Designing a minibinder against a fungal dienelactone hydrolase domain

Our target is a dienelactone hydrolase domain-containing protein from Fusarium oxysporum, or possibly one domain of it. The site is an exposed strand flanked by helices and loops. The 76-residue binder pairs its third strand with that strand and rests a helix on either side. Every structure and binding effect here comes from computation, and none has been measured.

The target sequence: MSEWWKNTSPDKHLPKIKAIIEAAERMFPGIKTWGVLGYCWGGKMVSILGGQESVFKACAQTSPAMVNPDEAANVKIPMCILPSKDENEEVISKYAANLNVPYMVETFKDQRHGFMSARGDLDDAQTVKEYARGYQLVLKWFREYL

The starting design: DDDDALELARFMRSGDDAEALILPFDDDSPEPPVIVRVFRDDEYGSSLYVLGVAPDRESARRAARGIVALSREAFA

Here is the predicted structure of the unmutated complex.
Amino acid sequence: MSEWWKNTSPDKHLPKIKAIIEAAERMFPGIKTWGVLGYCWGGKMVSILGGQESVFKACAQTSPAMVNPDEAANVKIPMCILPSKDENEEVISKYAANLNVPYMVETFKDQRHGFMSARGDLDDAQTVKEYARGYQLVLKWFREYL
Amino acid sequence: DDDDALELARFMRSGDDAEALILPFDDDSPEPPVIVRVFRDDEYGSSLYVLGVAPDRESARRAARGIVALSREAFA
């Protein structure tokens, strides 16, 4: 798990993500509001982008990796956080406490890291139920704030 | 609704070809979101998606195709 996460680096990917969004904004000016959603290490990217990018109006992190509570104070847009049982609850709580924007935290206590990603075990009935519930929360979040 | 959430979940799980999805937020909104997977680490399952609220379905389709192309070039 930790070795897997170390192979994804924000400094390698964030410039590319920013370039994509800047180009998309120029190419598609009819799109008035933008949101961003990240899984695992993608959640770390969301945390950083939420403090830097003005185009995004709302964001969400699921099963977030390498959560740093010090980043939360910089977040400028509403933040949805959907941890599994595998993320450190104390670190998540500290992150959320430092947010100065509307936010929610819904911890999926019977689900493992990555349960909403392509690695989710959809052969397990409880995981299927929570997979669907997690995505309903994400869609509701973006409907509220975009 | 529950069907929309399951369709989104299948899209997010797809490892093959689906990099964009267009869903209505509700029946009263003519402005569908387009959801585009911008980055995915196939080996580790980390991913990032952008969501844009388009003024109509044709604009959403154009944005989806464009953002997918930008993403493939940037991460090629």

Each candidate is made from the best design so far and compared with it. Substitutions are always in the binder, and three-letter names refer to the target unless I say otherwise.

We begin with leucine 51 to isoleucine, in the pairing strand. The leucine makes backbone hydrogen bonds with Gly35 and packs against Val36 and Phe142. The swap is predicted to be harmless. Isoleucine keeps those contacts and adds Leu146, so either shape seems to fit. We stay with the starting design.

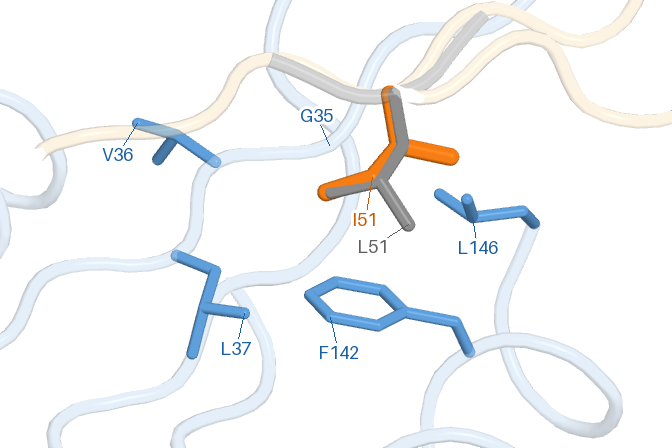
Leucine 51 to isoleucine near Gly35, Val36, Phe142 and Leu146, with the old side chain gray, the new orange and target residues blue. These views use one predicted model apiece and draw its polar contacts as dashes; the text counts only contacts that most of the models share.

Next comes methionine 12 to leucine, where the first helix meets Tyr39 and Tyr135. This too is predicted to be harmless. Leucine touches the same rings, apparently an equivalent hydrophobic filler, and is not adopted.

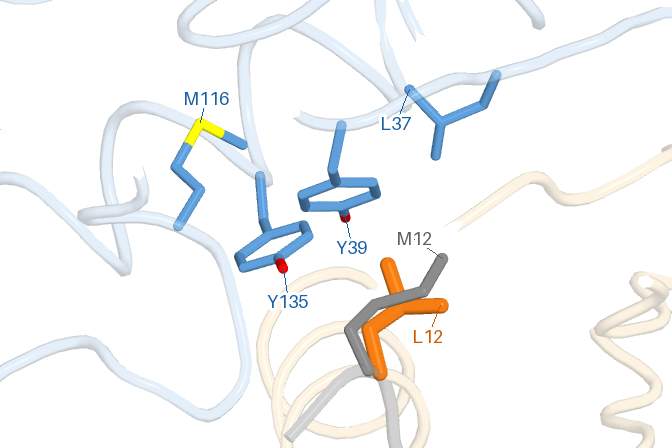
Methionine 12 to leucine, with Tyr39 and Tyr135.

Now take phenylalanine 25 to tyrosine, a loop position with no lasting target contact. The substitution is predicted to be helpful, giving a new best design so far. Tyrosine makes no lasting contact either, so the interface does not explain the gain.

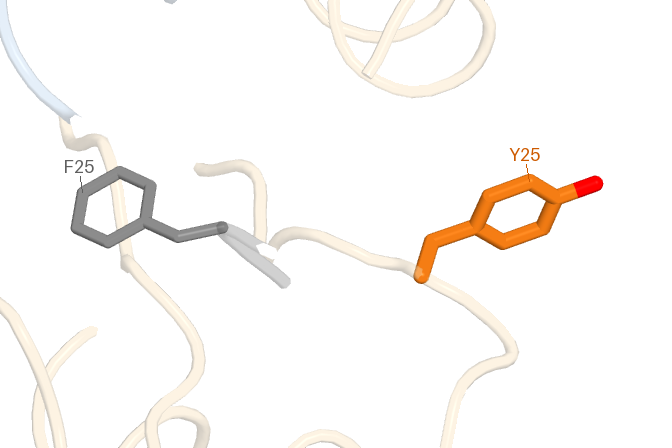
Phenylalanine 25 to tyrosine, with the old binder overlaid on the new pose and no target residue near enough to draw.

The next candidate combines aspartate 4 to glutamate, valine 38 to tryptophan and alanine 63 to phenylalanine. The original residues form a salt bridge with Arg143, touch Ile17 and touch Phe28, respectively. Together the changes are predicted to be harmful. The bridge survives, tryptophan adds Ile20 and Ile21, and phenylalanine adds Ile31 and Trp34. But the binder's Arg13 leaves Tyr131, so the extra bulk may displace contacts elsewhere.

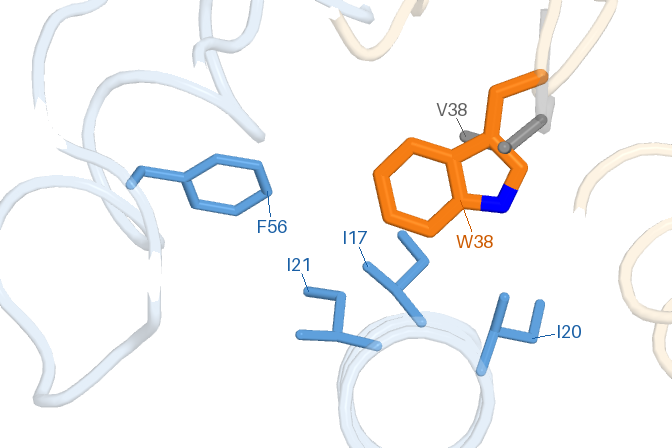
Valine 38 to tryptophan, with Ile17, Ile20 and Ile21.

Consider aspartate 1 to asparagine, phenylalanine 39 to valine and valine 50 to leucine. The aspartate pairs with Arg143, the phenylalanine in the second strand covers His13 and Met45, and the valine meets Ile21 and Phe56. This set is predicted to be harmful. Leucine keeps its partners, but the salt bridge goes and the new valine reaches only Ile17. Losing the ring may matter, though it isn't tested alone.

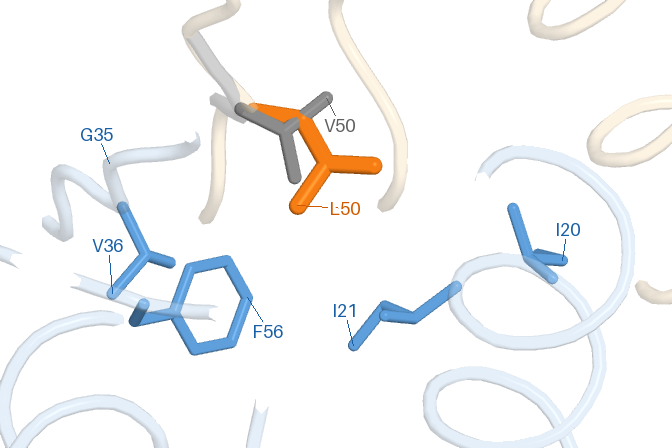
Valine 50 to leucine, with Ile21 and Phe56.

At the amino terminus we try aspartate 1 to glutamine, aspartate 2 to tryptophan and aspartate 4 to asparagine. Positions 1 and 4 pair with Arg143, while position 2 grazes Gln136. The combination is predicted to be harmful. Tryptophan lies against Ala132 and Gln136, but neither amide can form a salt bridge. Removing so much negative charge near an arginine could be the cost.

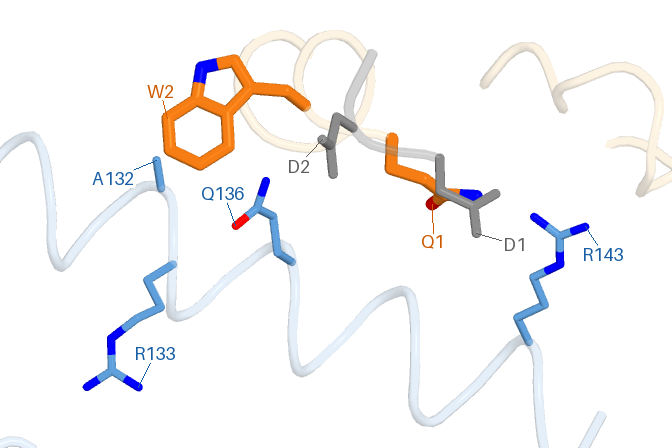
Aspartate 2 to tryptophan and aspartate 1 to glutamine, with Ala132, Gln136 and Arg143.

Then we have leucine 51 to histidine, glycine 66 to tyrosine and phenylalanine 75 to tyrosine. The leucine sits against Val36 and Phe142. In the second helix, the glycine brushes Phe28 and the phenylalanine contacts His13, Lys16, Ile17 and Ile20. The candidate is predicted to be harmful. Tyrosine 66 spreads over Ala23, Ala24, Met27 and Phe28, but histidine loses Val36 and tyrosine 75 loses both isoleucines. Polar groups may suit these greasy spots poorly.

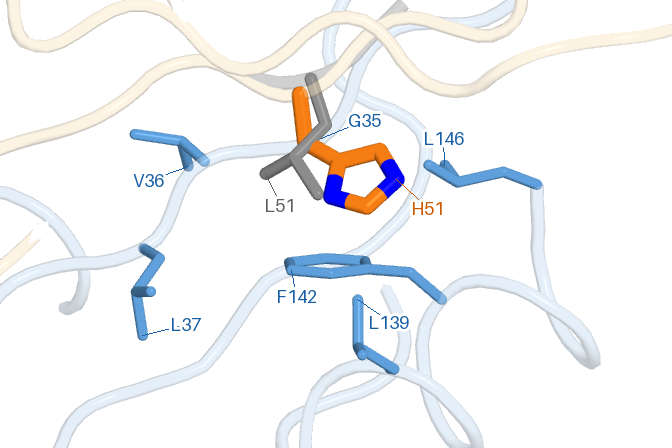
Leucine 51 to histidine, with Val36, Phe142 and Leu146.

Another candidate brings alanine 5 to leucine, arginine 13 to phenylalanine and leucine 70 to tryptophan. Alanine touches Gln136, and leucine touches Ile20, Ala23, Ala24 and Met27. Arginine hydrogen-bonds to the backbone of Ser117, Ala118 and Gly120 while lying against Leu122 and Tyr131. These substitutions are predicted to be harmful. Leucine 5 shifts to Tyr131 and Ala132, tryptophan trades Ala24 for Ala19, and phenylalanine retains only Ala118. Its ring cannot donate arginine's hydrogen bonds, a plausible part of the loss.

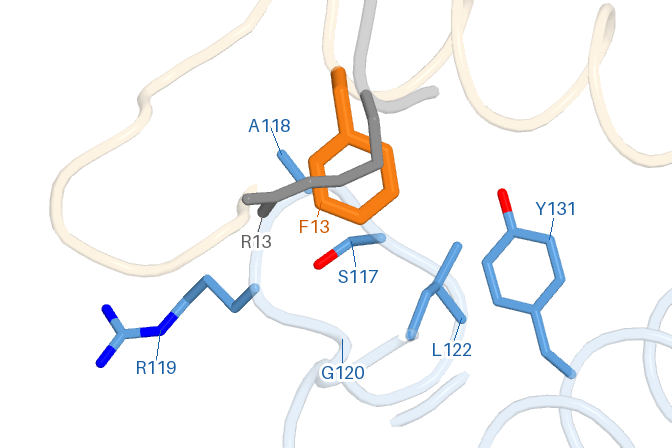
Arginine 13 to phenylalanine, with Ser117, Ala118, Gly120 and Tyr131, the old binder overlaid on the new pose.

Now consider leucine 8 to glutamate, leucine 48 to aspartate and tyrosine 49 to phenylalanine. Leucine 8 rests on Tyr135, leucine 48 nestles among Ile17, Val36, Gly42 and Met45, and the tyrosine lies against Tyr39. The result is predicted to be very harmful. Phenylalanine preserves the tyrosine's contacts, but glutamate finds no stable partner. Aspartate hydrogen-bonds to His13 and loses Val36. Placing charges against hydrophobic surfaces is the likely problem.

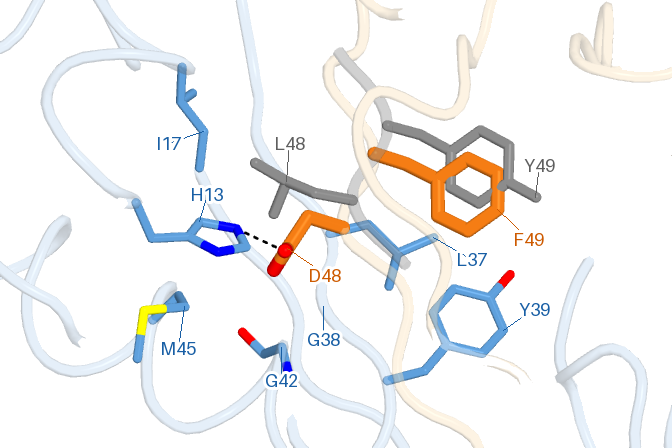
Leucine 48 to aspartate and tyrosine 49 to phenylalanine, with His13, Ile17, Tyr39 and Met45.

We turn to aspartate 2 to phenylalanine, serine 46 to leucine and leucine 70 to glutamine. The aspartate grazes Gln136, the serine hydrogen-bonds to the backbone of Trp41, and the leucine covers the helix from Ile20 to Met27. This trio is predicted to be severely harmful. Phenylalanine gains packing on Ala132 and Gln136, but leucine 46 cannot make serine's bond, and glutamine only skims the helix. Either loss could contribute.

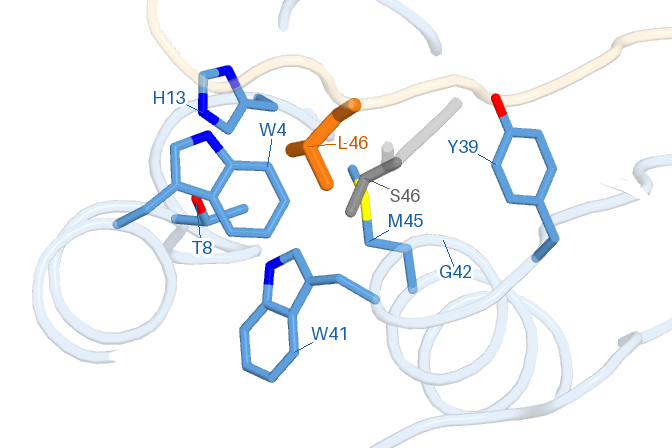
Serine 46 to leucine, with Trp41.

Next is phenylalanine 75 to isoleucine, alone, where the ring contacts His13, Lys16, Ile17 and Ile20. It is predicted to be harmful. Isoleucine holds no lasting contact, and the binder's Leu70 also loses Ile20. Hydrophobicity seems insufficient here without a ring's reach.

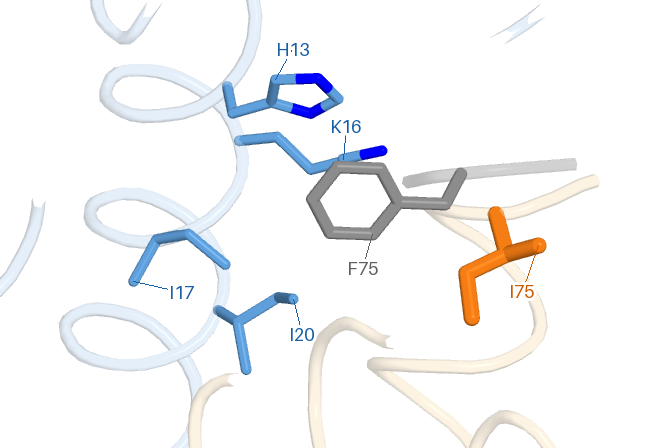
Phenylalanine 75 to isoleucine, with His13, Lys16, Ile17 and Ile20.

Take aspartate 1 to serine, methionine 12 to valine and glycine 45 to aspartate. The aspartate pairs with Arg143, the methionine meets Tyr39 and Tyr135, and the glycine, in the pairing strand, brushes Tyr39, Cys40 and Arg119. The combination is predicted to be helpful and becomes the best design so far. Serine gives up the salt bridge, so that bridge appears dispensable. Valine touches Ser117 and Tyr135, while the new aspartate hydrogen-bonds to Ser117 and lies against Arg119. A closer fit to that loop may explain the gain.

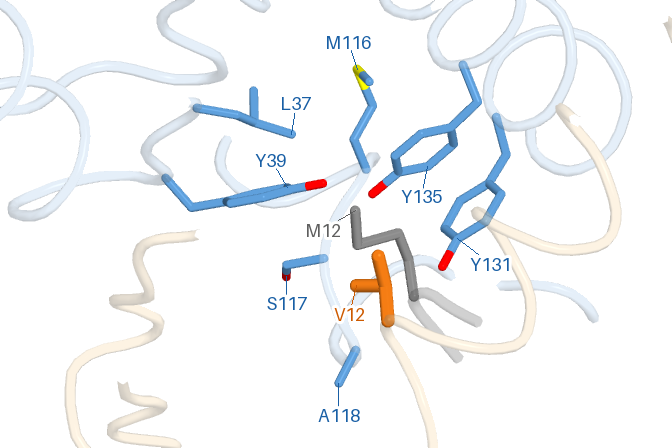
Methionine 12 to valine, with Tyr39, Ser117 and Tyr135.

From here we try aspartate 41 to glutamate, arginine 62 to methionine and alanine 74 to aspartate. The first two just brush Thr8 and Phe28, respectively. Alanine touches Ile20 and bonds through its backbone to Lys16. The changes are predicted to be harmful. Glutamate reaches Trp4, methionine still only brushes Phe28, and aspartate adds packing on Lys16. These contacts offer no clear reason for the decline.

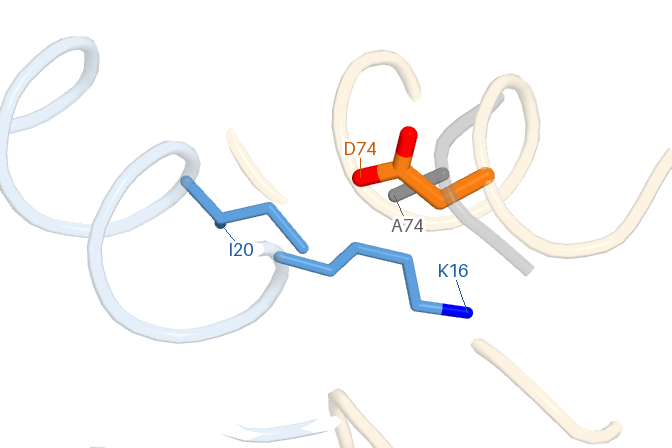
Alanine 74 to aspartate, with Lys16 and Ile20.

What about serine 47 to glutamate? The serine pairs with Tyr39 through its backbone. The substitution is predicted to be harmless. Glutamate keeps the pairing and adds packing on Tyr39, while the binder's Asp45 loses its bond to Ser117. The effects may cancel, and we keep serine.

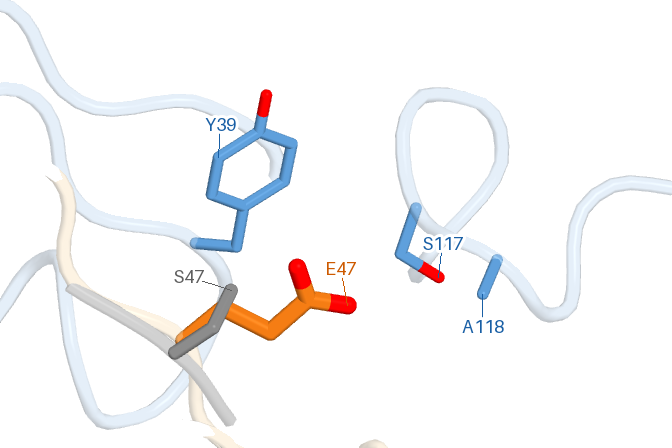
Serine 47 to glutamate, with Tyr39 and Ser117.

Now come valine 12 to methionine, aspartate 45 to glycine and leucine 51 to isoleucine. Valine and aspartate both contact Ser117, and leucine lies against Val36 and Phe142. This candidate is predicted to be harmful. Methionine touches only Tyr135, glycine merely brushes its neighbors, and isoleucine again adds Leu146. Since isoleucine was tolerated alone and the binder's Ser1 remains, the earlier gain probably came from position 12, position 45 or both.

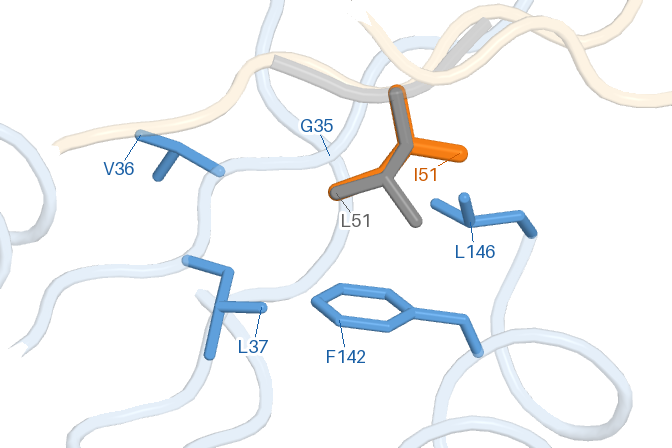
Leucine 51 to isoleucine, with Val36, Phe142 and Leu146.

Next we combine valine 50 to tyrosine, valine 53 to leucine and phenylalanine 75 to tryptophan. The valines touch Ile21 and Phe56, and Leu146, respectively, while the phenylalanine touches His13, Lys16 and Ile20. The set is predicted to be harmless and is not carried forward. Tyrosine bonds to the backbone of Ile17 and extends to Ile20, Trp34 and Val36. Leucine adds Thr33, and tryptophan trades Ile20 for Ile17. The binder's Phe39 loses His13 and Met45, perhaps offsetting the gains.

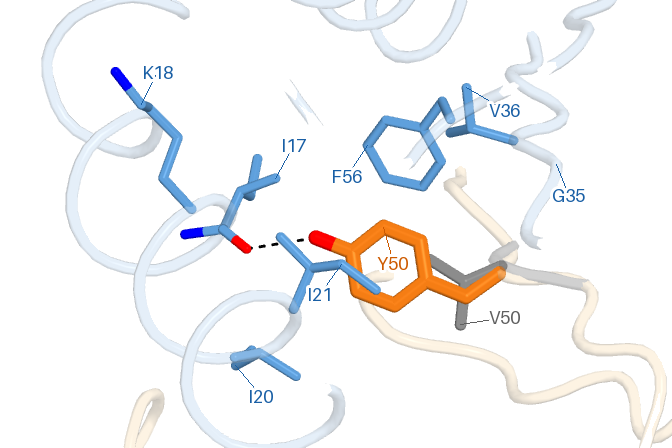
Valine 50 to tyrosine, with Ile17, Ile20, Ile21, Val36 and Phe56.

Then there is valine 50 to isoleucine, by itself, against Ile21 and Phe56. This is also predicted to be harmless. Isoleucine adds Trp34, suggesting spare room that brings little reward when filled. Valine stays.

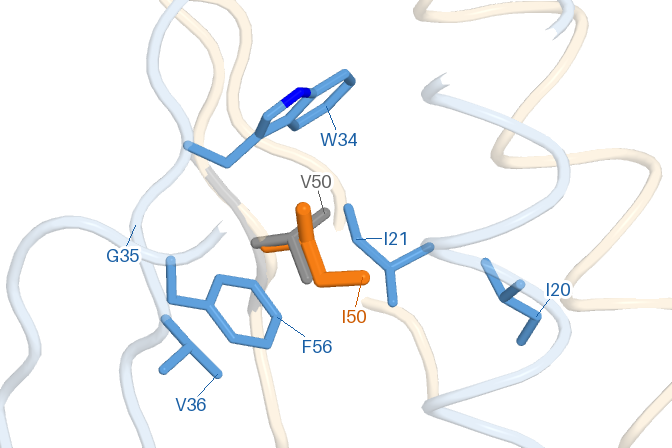
Valine 50 to isoleucine, with Ile21, Trp34 and Phe56.

Moving along the strand, we try tyrosine 49 to isoleucine. Tyrosine pairs with the backbone of Leu37 and packs against Leu37 and Tyr39. Replacing it is predicted to be harmful. Isoleucine keeps those partners, but the binder's Arg13 loses its bond to Ser117, and its Ala74 loses the bond to Lys16. The ring may help seat the wider interface.

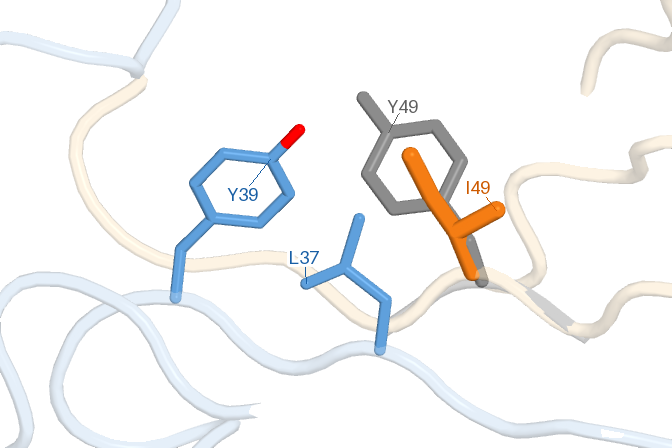
Tyrosine 49 to isoleucine, with Leu37 and Tyr39.

Consider alanine 5 to proline, leucine 8 to isoleucine and leucine 48 to valine. Alanine touches Tyr135 and Gln136, leucine 8 touches Tyr135 and Leu139, and leucine 48 touches Ile17, Val36 and Met45. Together they are predicted to be harmful. Proline adds Ala132, isoleucine keeps its partners, and valine trades Val36 for Gly42. The binder's Asp2 and Arg13 also lose hydrogen bonds. Proline may disturb the helix, or valine may underfill its pocket.

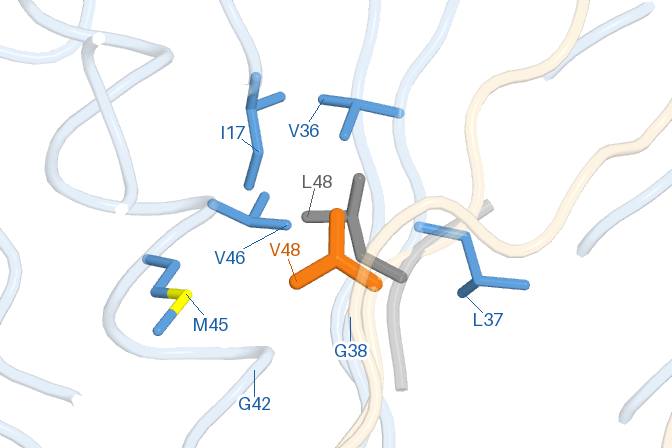
Leucine 48 to valine, with Ile17, Val36, Gly42 and Met45.

The best design overall therefore carries phenylalanine 25 to tyrosine, aspartate 1 to serine, methionine 12 to valine and glycine 45 to aspartate. It is predicted to be far better than the start, with a confidently modelled interface.

Its sequence: SDDDALELARFVRSGDDAEALILPYDDDSPEPPVIVRVFRDDEYDSSLYVLGVAPDRESARRAARGIVALSREAFA

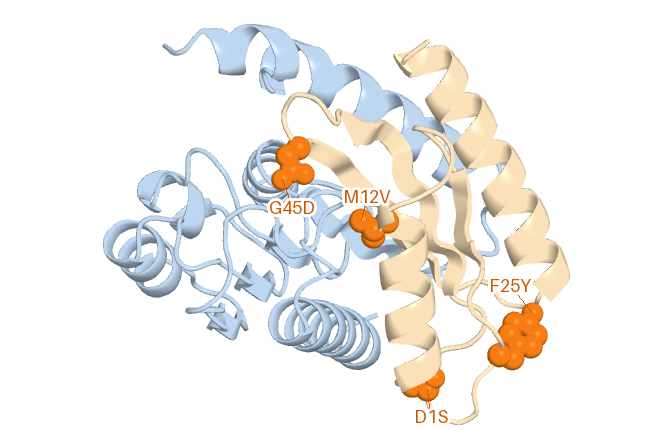
The final complex, with the target pale blue, the binder pale orange and side chains that differ from the start as orange spheres.

So what does this target want? The predictions favor a strand whose binder positions 47, 49, 51 and 53 pair with Tyr39, Leu37, Gly35 and Thr33. Along it they favor tyrosine over isoleucine at 49, leucine or isoleucine at 51, and valine or isoleucine at 50. On the helix bearing His13 and Ile20, they favor a large ring at binder position 75.

Other preferences rest on grouped substitutions and are less certain. The loop from Ser117 to Gly120 appears to suit binder Arg13, along with binder Val12, Asp45 or both. Binder Ser46 supplies a hydrogen bond to Trp41, while binder Phe39 and the leucines at 8, 48 and 70 cover hydrophobic patches. The predictions favor keeping charged and polar groups out of those leucine positions, and avoiding extra bulk that adds contacts in one place while loosening them in another.